# Shaping a nanobody against a DUF2007 domain-containing protein

The target was a DUF2007 domain-containing protein from Bacteroidota.

Target sequence: MEGWTCIFTTNHLHEAELIKGMLEEHQIMAITVNKQDSVYLIGEVELYVQVDEAFLAMQIINKLNRE

Starting nanobody, numbered sequentially rather than by an antibody scheme: QVQLVESGGGLVQAGGSLRLSCAASGRTSSIGEMGWFRQAPGKEREFVAAISRSGGRTYYADSVKGRFTISRDNAKNTVYLQMNSLKPEDTAVYYCAALVVDYSSYPNRPEDYWGQGTQVTVSS

The two are predicted to dock like this:
Amino acid sequence: MEGWTCIFTTNHLHEAELIKGMLEEHQIMAITVNKQDSVYLIGEVELYVQVDEAFLAMQIINKLNRE
Amino acid sequence: QVQLVESGGGLVQAGGSLRLSCAASGRTSSIGEMGWFRQAPGKEREFVAAISRSGGRTYYADSVKGRFTISRDNAKNTVYLQMNSLKPEDTAVYYCAALVVDYSSYPNRPEDYWGQGTQVTVSS
């Protein structure tokens, strides 16, 4: 996707949606791309942000990982 | 393929000001967002400020908001950090960072590049 960059990947849709919600609280638009199989939920969920917001998005995600 | 060199660090009294510069070289047309991070002794590196490719959007850590200003000059491939009202807790090594995104890849992930850092010391 031109103008967008993938800043987070997970096998758990709920984790992607949690991080998307946090980014939106900081007024950063995020798009999930769910590549999981619809029956067995095997595969990855990717989270994209606009390239101009990538540093801030990555910092927000890093804070979550620190507790 | 991108190199970053910081300058402008030094020793300054509390309440003083410094201006940091970061000059980029190499594949500079590929650089998007640029920013500043800092690391004090015994602490983890923390975000300070970021600026969009166009310069139209800026972001600051809460601890520096209102005191620091990030700017860039794309003709010179240089990003600046104007630091005013400096405090002893601002003492750290300041690192310049740049993000490159290769849109021909899928998924296109950011690749970050870092400078070697410049020391800022704020005395009371």

No binding measurements were used here; every structure and every effect is a prediction.

## The CDR3 loop

Variant 1 changed two CDR3 residues, Leu99 to Ile and Asn108 to Tyr, and the pair was predicted to be harmless but no improvement. Leu99 had touched target Ala54, Phe55 and Met58, whereas Ile reached only Phe55. Tyr108 gave up the asparagine's hydrogen bonds to the backbone of target Met1 and Trp4 and lay against Met1 and Tyr48 instead. Its main chain still bonded to target Thr5 and Cys6, which may explain why so different a side chain was tolerated. The starting nanobody remained the parent sequence, the best design so far and the basis for the next variant.

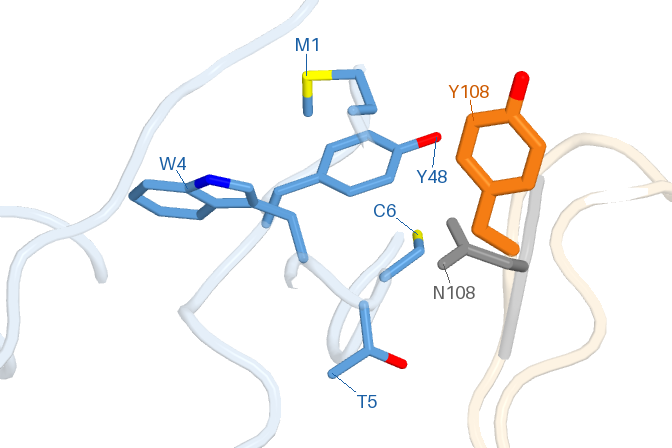
Asn108 to Tyr, with the old side chain in gray, the new one in orange, and target Met1, Trp4, Thr5, Cys6 and Tyr48 in blue. In every panel, a dashed line is a polar contact in that particular model; some don't hold up in repeat predictions, and the text doesn't count them.

In variant 2, Leu99 to Tyr and Tyr103 to Leu made the modelled interaction weaker. Leu99 had rested on the target helix carrying Phe55, and Tyr103 on the target's loop residues Glu2 and Gly3. The variant could not be placed reliably, so its new contacts were unknown. Crowding at the helix or poorer coverage of the loop could have been responsible, and neither change was kept.

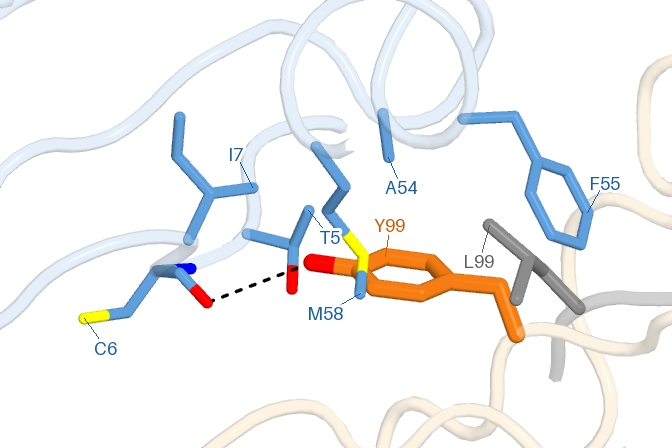
Leu99 to Tyr, beside target Thr5, Cys6, Ile7, Ala54, Phe55 and Met58.

Variant 3, Arg109 to Gly, was predicted to diminish binding. The arginine had lain against Cys6 and hydrogen-bonded to Thr9 along a target strand, and without it no dependable arrangement emerged. Glycine offers no side chain for either contact and makes a backbone more flexible, so it may have both stripped and loosened this part of CDR3.

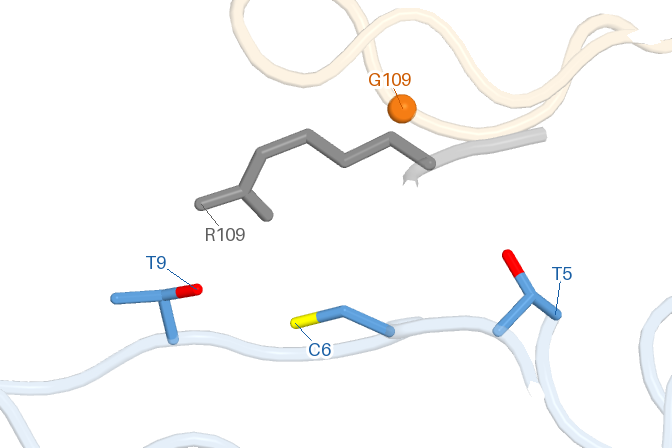
Arg109 to Gly, with target Thr5, Cys6 and Thr9.

Variant 4 combined Arg109 to Tyr with Asp112 to Leu, and the modelled interaction got stronger. Tyr109 kept the contact with target Cys6 but, in this model, lacked the bond to Thr9. Asp112 had no consistent partner, whereas Leu112 reached target Phe55, a natural match for a nonpolar side chain. Nearby, binder Pro110 gained contact with target Met58, and binder Tyr106 lost its hydrogen bond to target Lys35. Added hydrophobic packing was a plausible cause, although the two changes could not be credited separately. Both entered the parent sequence.

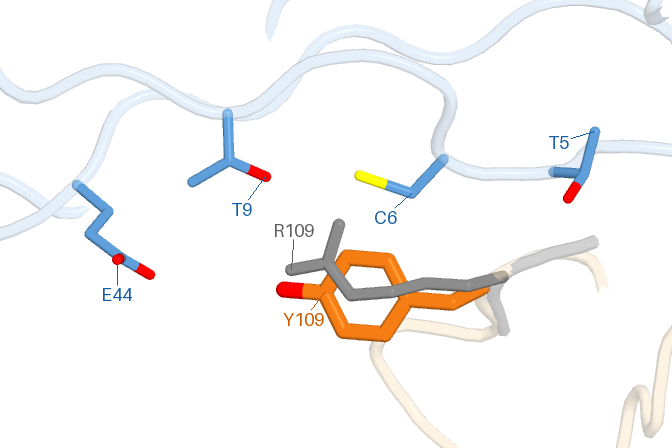
Arg109 to Tyr, with target Thr5, Cys6, Thr9 and Glu44.

## CDR1 and the start of the target helix

Variant 5 carried Glu33 to Val and Leu112 to Asn, a combination predicted to be very harmful. Glu33, in CDR1, had touched target Asp52 and Phe55 and hydrogen-bonded to the backbone of Ala54 and Phe55. Valine's side chain cannot form such bonds, and asparagine is a more polar neighbor for the Phe55 ring than Leu112 had been. Either loss could have mattered, and there was no trustworthy complex to inspect.

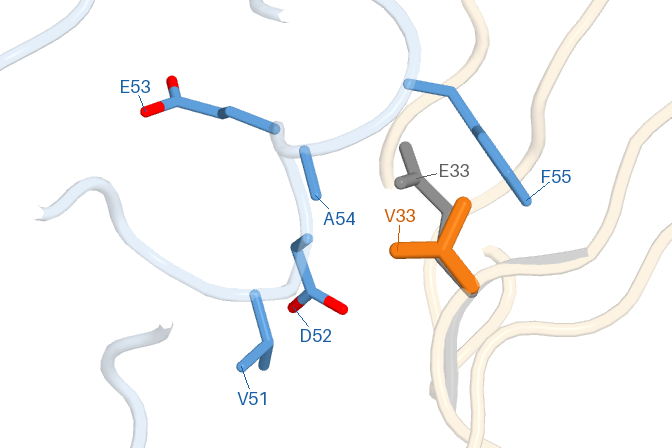
Glu33 to Val, with the variant laid onto the parent's pose beside target residues Val51 through Phe55.

With Glu33 to Gln and Tyr109 to Arg, variant 6 made the modelled interaction much weaker. Its position on the target was uncertain. Arginine had already served at binder position 109, touching target Cys6 as tyrosine did, so suspicion fell on Gln33, though it was not tested alone. The first turn of a helix exposes backbone NH groups that favor a negatively charged partner, and glutamine has glutamate's length without its charge.

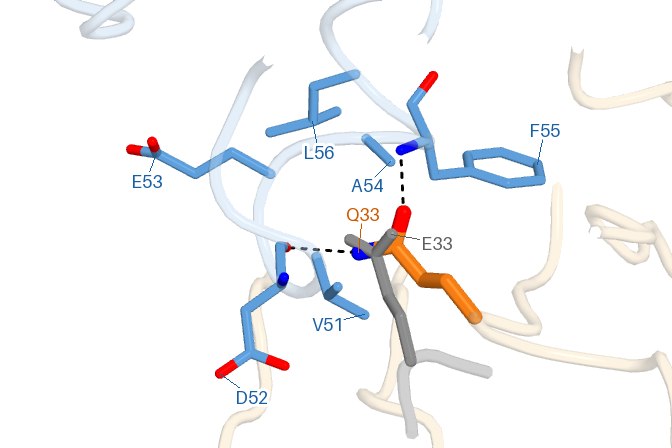
Glu33 to Gln, with target residues Val51 through Leu56.

Glu33 to Arg and Arg57 to Pro, in variant 7, were predicted to diminish binding greatly. No credible binding geometry remained. Arg33 would have brought positive charge to the backbone groups that glutamate had satisfied. Proline, in CDR2, could not reproduce the salt bridge from Arg57 to target Glu53 and might also have distorted its loop. The parent sequence was still variant 4.

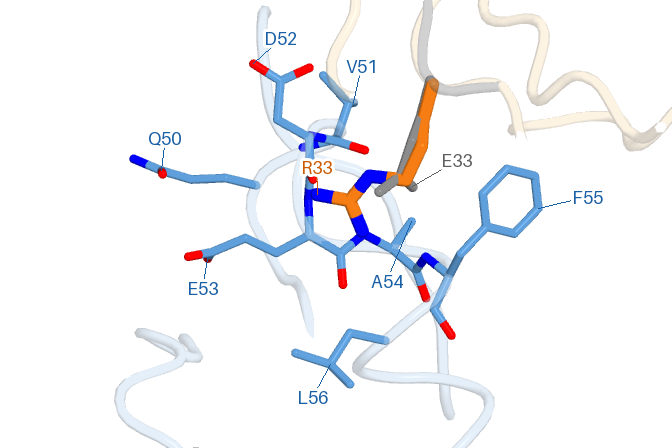
Glu33 to Arg, with the variant laid onto the parent's pose near target residues Gln50 through Leu56.

## CDR3 along the target's loops and strands

Variant 8 changed only Tyr106 to Asn, and in this parent the modelled interaction got much weaker. The tyrosine ring had leaned on target Lys35, and the variant could not be positioned with confidence. Losing that one contact did not readily explain so large an effect.

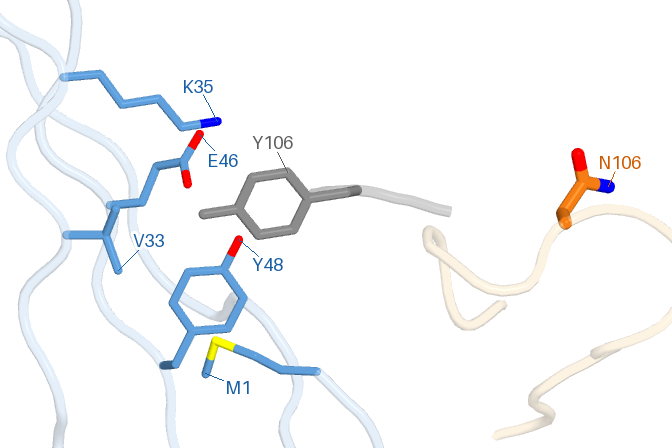
Tyr106 to Asn, with the variant laid onto the parent's pose near target Met1, Val33, Lys35, Glu46 and Tyr48.

Tyr103 to Ser, variant 9, was predicted to be harmful. In the parent, the ring had spread across target Glu2, Gly3 and Val51, spanning two loop segments. Serine retains a hydroxyl group but offers little surface or reach. Its contacts could not be established, but the result suggested that the ring was the useful part of the tyrosine.

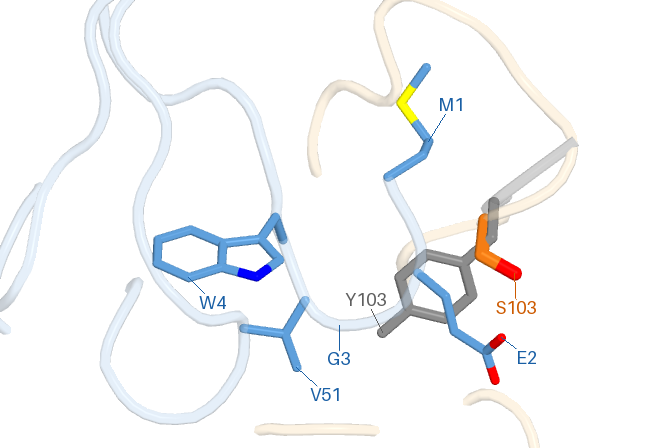
Tyr103 to Ser, with target Met1, Glu2, Gly3, Trp4 and Val51.

Variant 10, Pro110 to Gln, was predicted to diminish binding sharply. Proline had sat against target Met58, while the glutamine version found no convincing placement. Because proline also restricts its own backbone, the change may have cost both a nonpolar contact and a bend that positioned neighboring CDR3 residues.

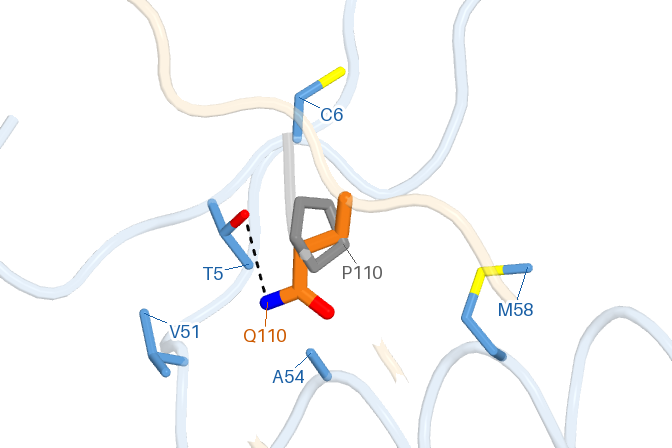
Pro110 to Gln, with target Thr5, Cys6, Val51, Ala54 and Met58.

When variant 11 changed Asn108 to Lys, the modelled interaction became far weaker. Asn108 had bonded to the backbone of target Met1 and Trp4 through its side chain, and to Thr5 and Cys6 through its main chain. No reliable contacts could be assigned to lysine. Since tyrosine had been tolerated in variant 1, the likelier problem was placing a flexible, positively charged side chain where the two backbones met.

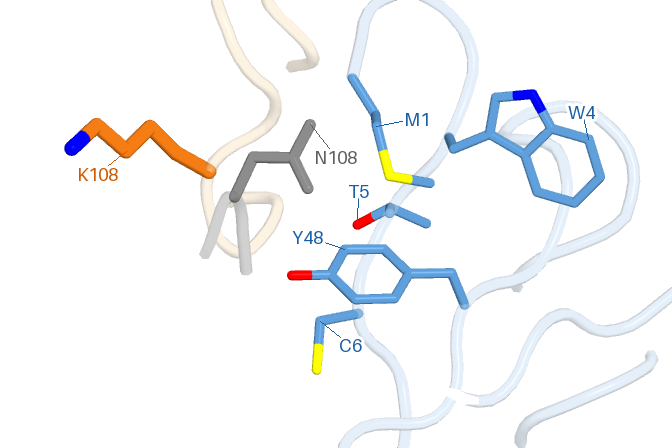
Asn108 to Lys, with the variant laid onto the parent's pose beside target Met1, Trp4, Thr5, Cys6 and Tyr48.

## Target Phe55 and the surrounding loops

Variant 12 changed Ala97 to Leu at the base of CDR3 and was predicted to be harmful. The alanine's methyl group had already touched target Phe55. The new complex was too uncertain to interpret, but leucine probably needed more room than the site offered. A larger hydrophobic side chain generally helps only where there is space to fill.

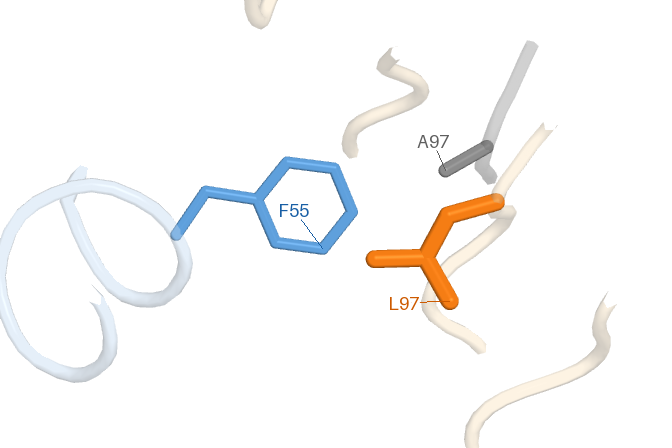
Ala97 to Leu, next to target Phe55.

In variant 13, Glu33 to Asn alone weakened the modelled interaction. Asn33 still touched target Asp52 and Phe55, but it bonded to the backbone of Asp52 in place of Ala54 and Phe55. Binder Leu99 gained contact with target Ala54, while binder Asn108 lost its bond to target Met1. Together with variants 5 to 7, this suggested that the start of the helix favored both the reach and the charge of glutamate.

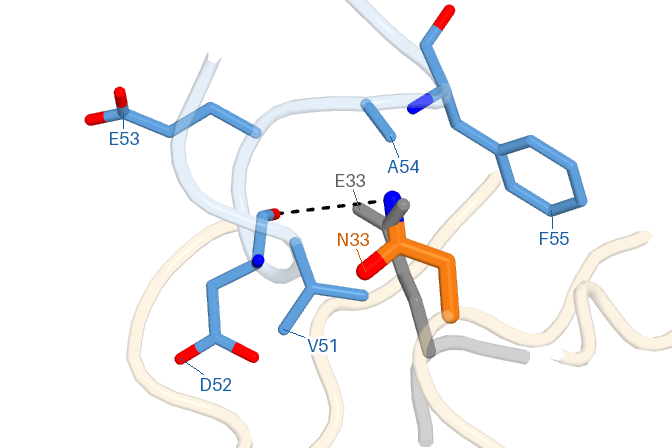
Glu33 to Asn, with target residues Val51 through Phe55.

Variant 14 paired Tyr103 to His with Tyr109 to Gly and was predicted to be very harmful. Tyr103 had covered target Glu2, Gly3 and Val51, and Tyr109 had covered target Cys6. With a smaller ring at one site and none at the other, the nanobody had no well-defined placement. This agreed with variants 3 and 9, although each change's share was unknown. Variant 4 remained the parent sequence.

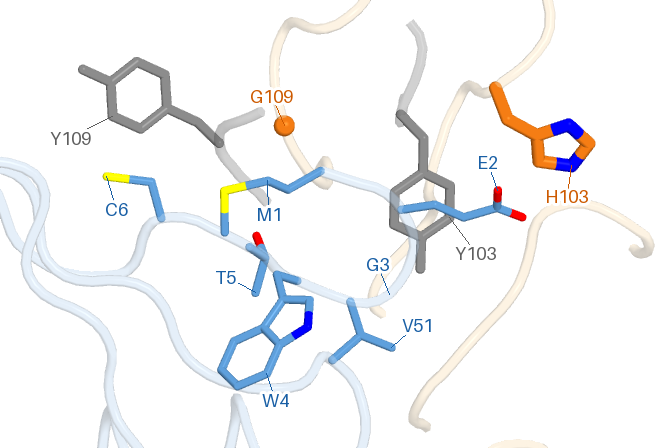
Tyr103 to His and Tyr109 to Gly, with the variant laid onto the parent's pose near target Met1 through Cys6 and Val51.

Gly35 to Ala in CDR1 and Gly55 to Ser in CDR2, together variant 15, were predicted to boost binding. Gly35 had only grazed target Phe55, whereas the added methyl group rested against it. Ser55 gave a previously unengaged position a hydrogen bond to target Asp52, and binder Ser52 and Ser54 gained bonds to the same residue. Binder Leu99 also picked up target Ala54, while Arg57 lost its packing against target Glu53 but kept the salt bridge. Filling a small gap and supplying an aspartate with hydroxyl partners could each have contributed. Both changes were carried forward.

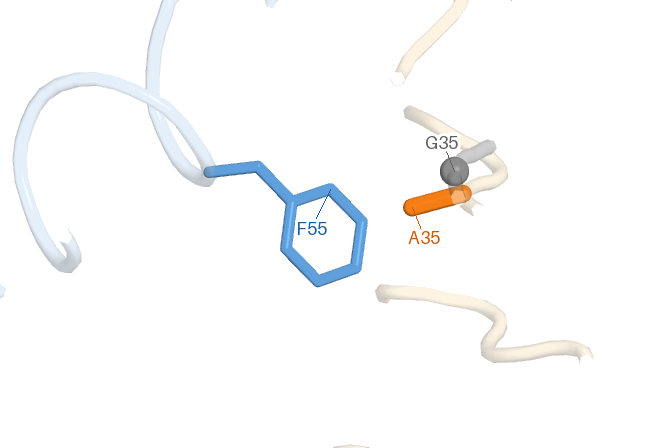
Gly35 to Ala, next to target Phe55.

## The flanks of CDR3 and CDR2

Variant 16 introduced Val100 to Thr and Ser105 to Lys, and the modelled interaction grew stronger. Neither CDR3 position made a lasting target contact before or after. Elsewhere, binder Arg57 regained its packing against target Glu53, binder Asn108 added a bond to the backbone of target Cys6, and binder Ser54 lost its bond to target Asp52. An indirect effect on loop shape was possible, but the contacts gave no clear explanation. This variant became the parent sequence.

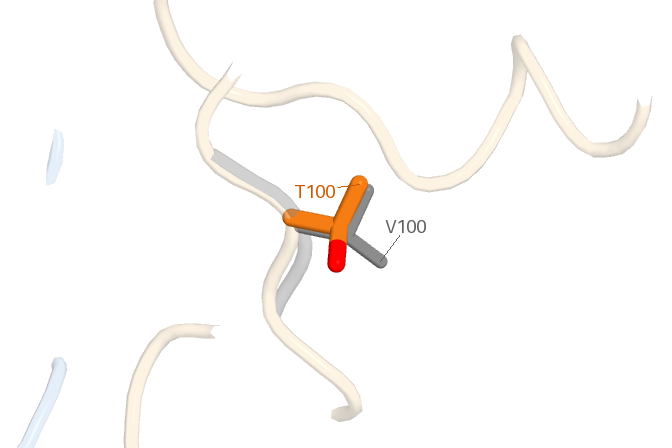
Val100 to Thr, with no target residue near enough to be drawn.

Arg57 to Gly and Tyr59 to Gly, in variant 17, were predicted to diminish binding severely. These CDR2 residues had held target Glu53 through a salt bridge and a hydrogen bond, and Tyr59 had also lain against target Leu56. The nanobody now adopted a different pose, in which Gly57 merely brushed target Gly3 and Val51, and Gly59 brushed Val51 and Asp52. The two original side chains, taken together, seemed to help orient the binder, and both were retained.

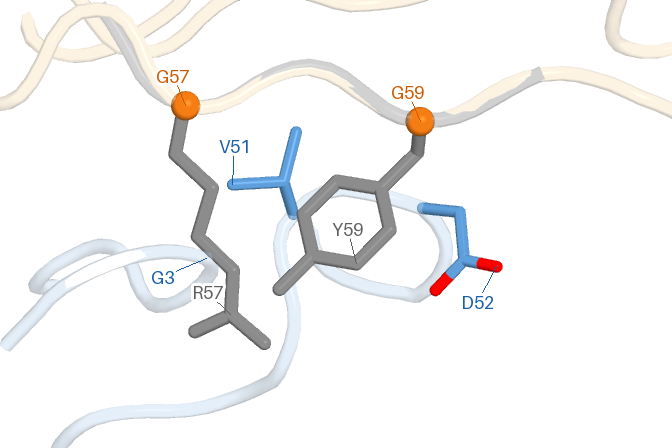
Arg57 to Gly and Tyr59 to Gly, with the parent laid onto the new pose near target Gly3, Val51 and Asp52.

Variant 18 changed Tyr106 to Asn in the current parent and was predicted to be helpful. Packing against target Lys35 gave way to a hydrogen bond, for which an amide oxygen and a lysine amino group are well matched. The same change had been predicted to be very harmful in variant 8, before the binder acquired Ala35, Ser55, Thr100 and Lys105. Those residues may have secured the interface or repositioned the loop enough for the shorter side chain to work, though which of them mattered was unresolved. The change was kept, showing that a predicted effect can reverse with the surrounding sequence.

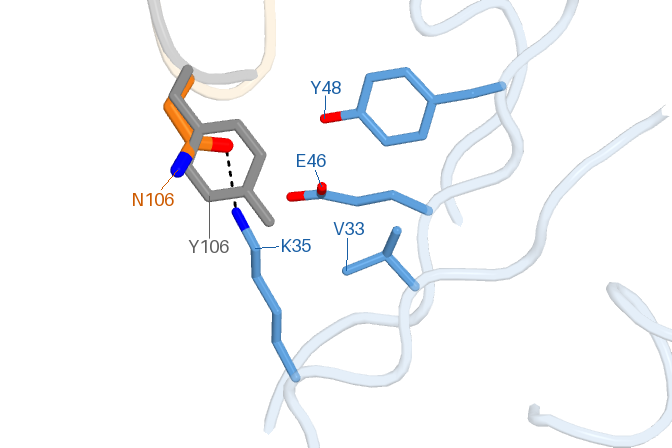
Tyr106 to Asn, with target Val33, Lys35, Glu46 and Tyr48.

## The whole interface

Variant 18 was the best design overall, carrying Gly35 to Ala, Gly55 to Ser, Val100 to Thr, Ser105 to Lys, Tyr106 to Asn, Arg109 to Tyr and Asp112 to Leu. Its modelled interaction was far stronger than the starting nanobody's, and its interface was predicted with moderate confidence.

Final sequence: QVQLVESGGGLVQAGGSLRLSCAASGRTSSIGEMAWFRQAPGKEREFVAAISRSSGRTYYADSVKGRFTISRDNAKNTVYLQMNSLKPEDTAVYYCAALTVDYSKNPNYPELYWGQGTQVTVSS

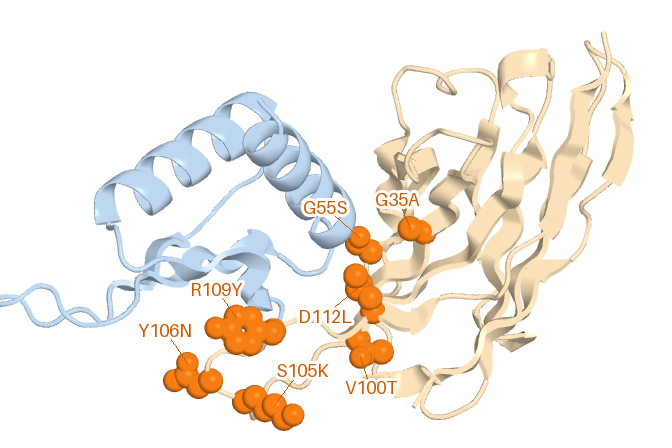
The final complex, with the target in pale blue, the binder in pale orange and side chains that differ from the start as orange spheres.

The predictions favored a close nonpolar enclosure for target Phe55, built from small binder residues (Ala35, Ala50 and Ala97) and larger ones (Phe37, Leu99 and Leu112). Beside it, they favored binder Glu33 at the start of the target helix, serines at 52, 54 and 55 around target Asp52, and Arg57 and Tyr59 against target Glu53. In the binder framework, Glu44 paired with target Arg66, and Phe47 met target Gln59.

In CDR3, the preferred arrangement joined the backbone of residue 108 to target Thr5 and Cys6, with substantial side chains such as tyrosine at 103 and 109 and proline at 110. Asparagine at 106 suited target Lys35 only in the later sequence, which included Thr100 and Lys105. The predictions argued against replacing binder Glu33 or Pro110, crowding position 97, shrinking Tyr103, placing lysine at 108, or putting glycine at 109 or at both 57 and 59.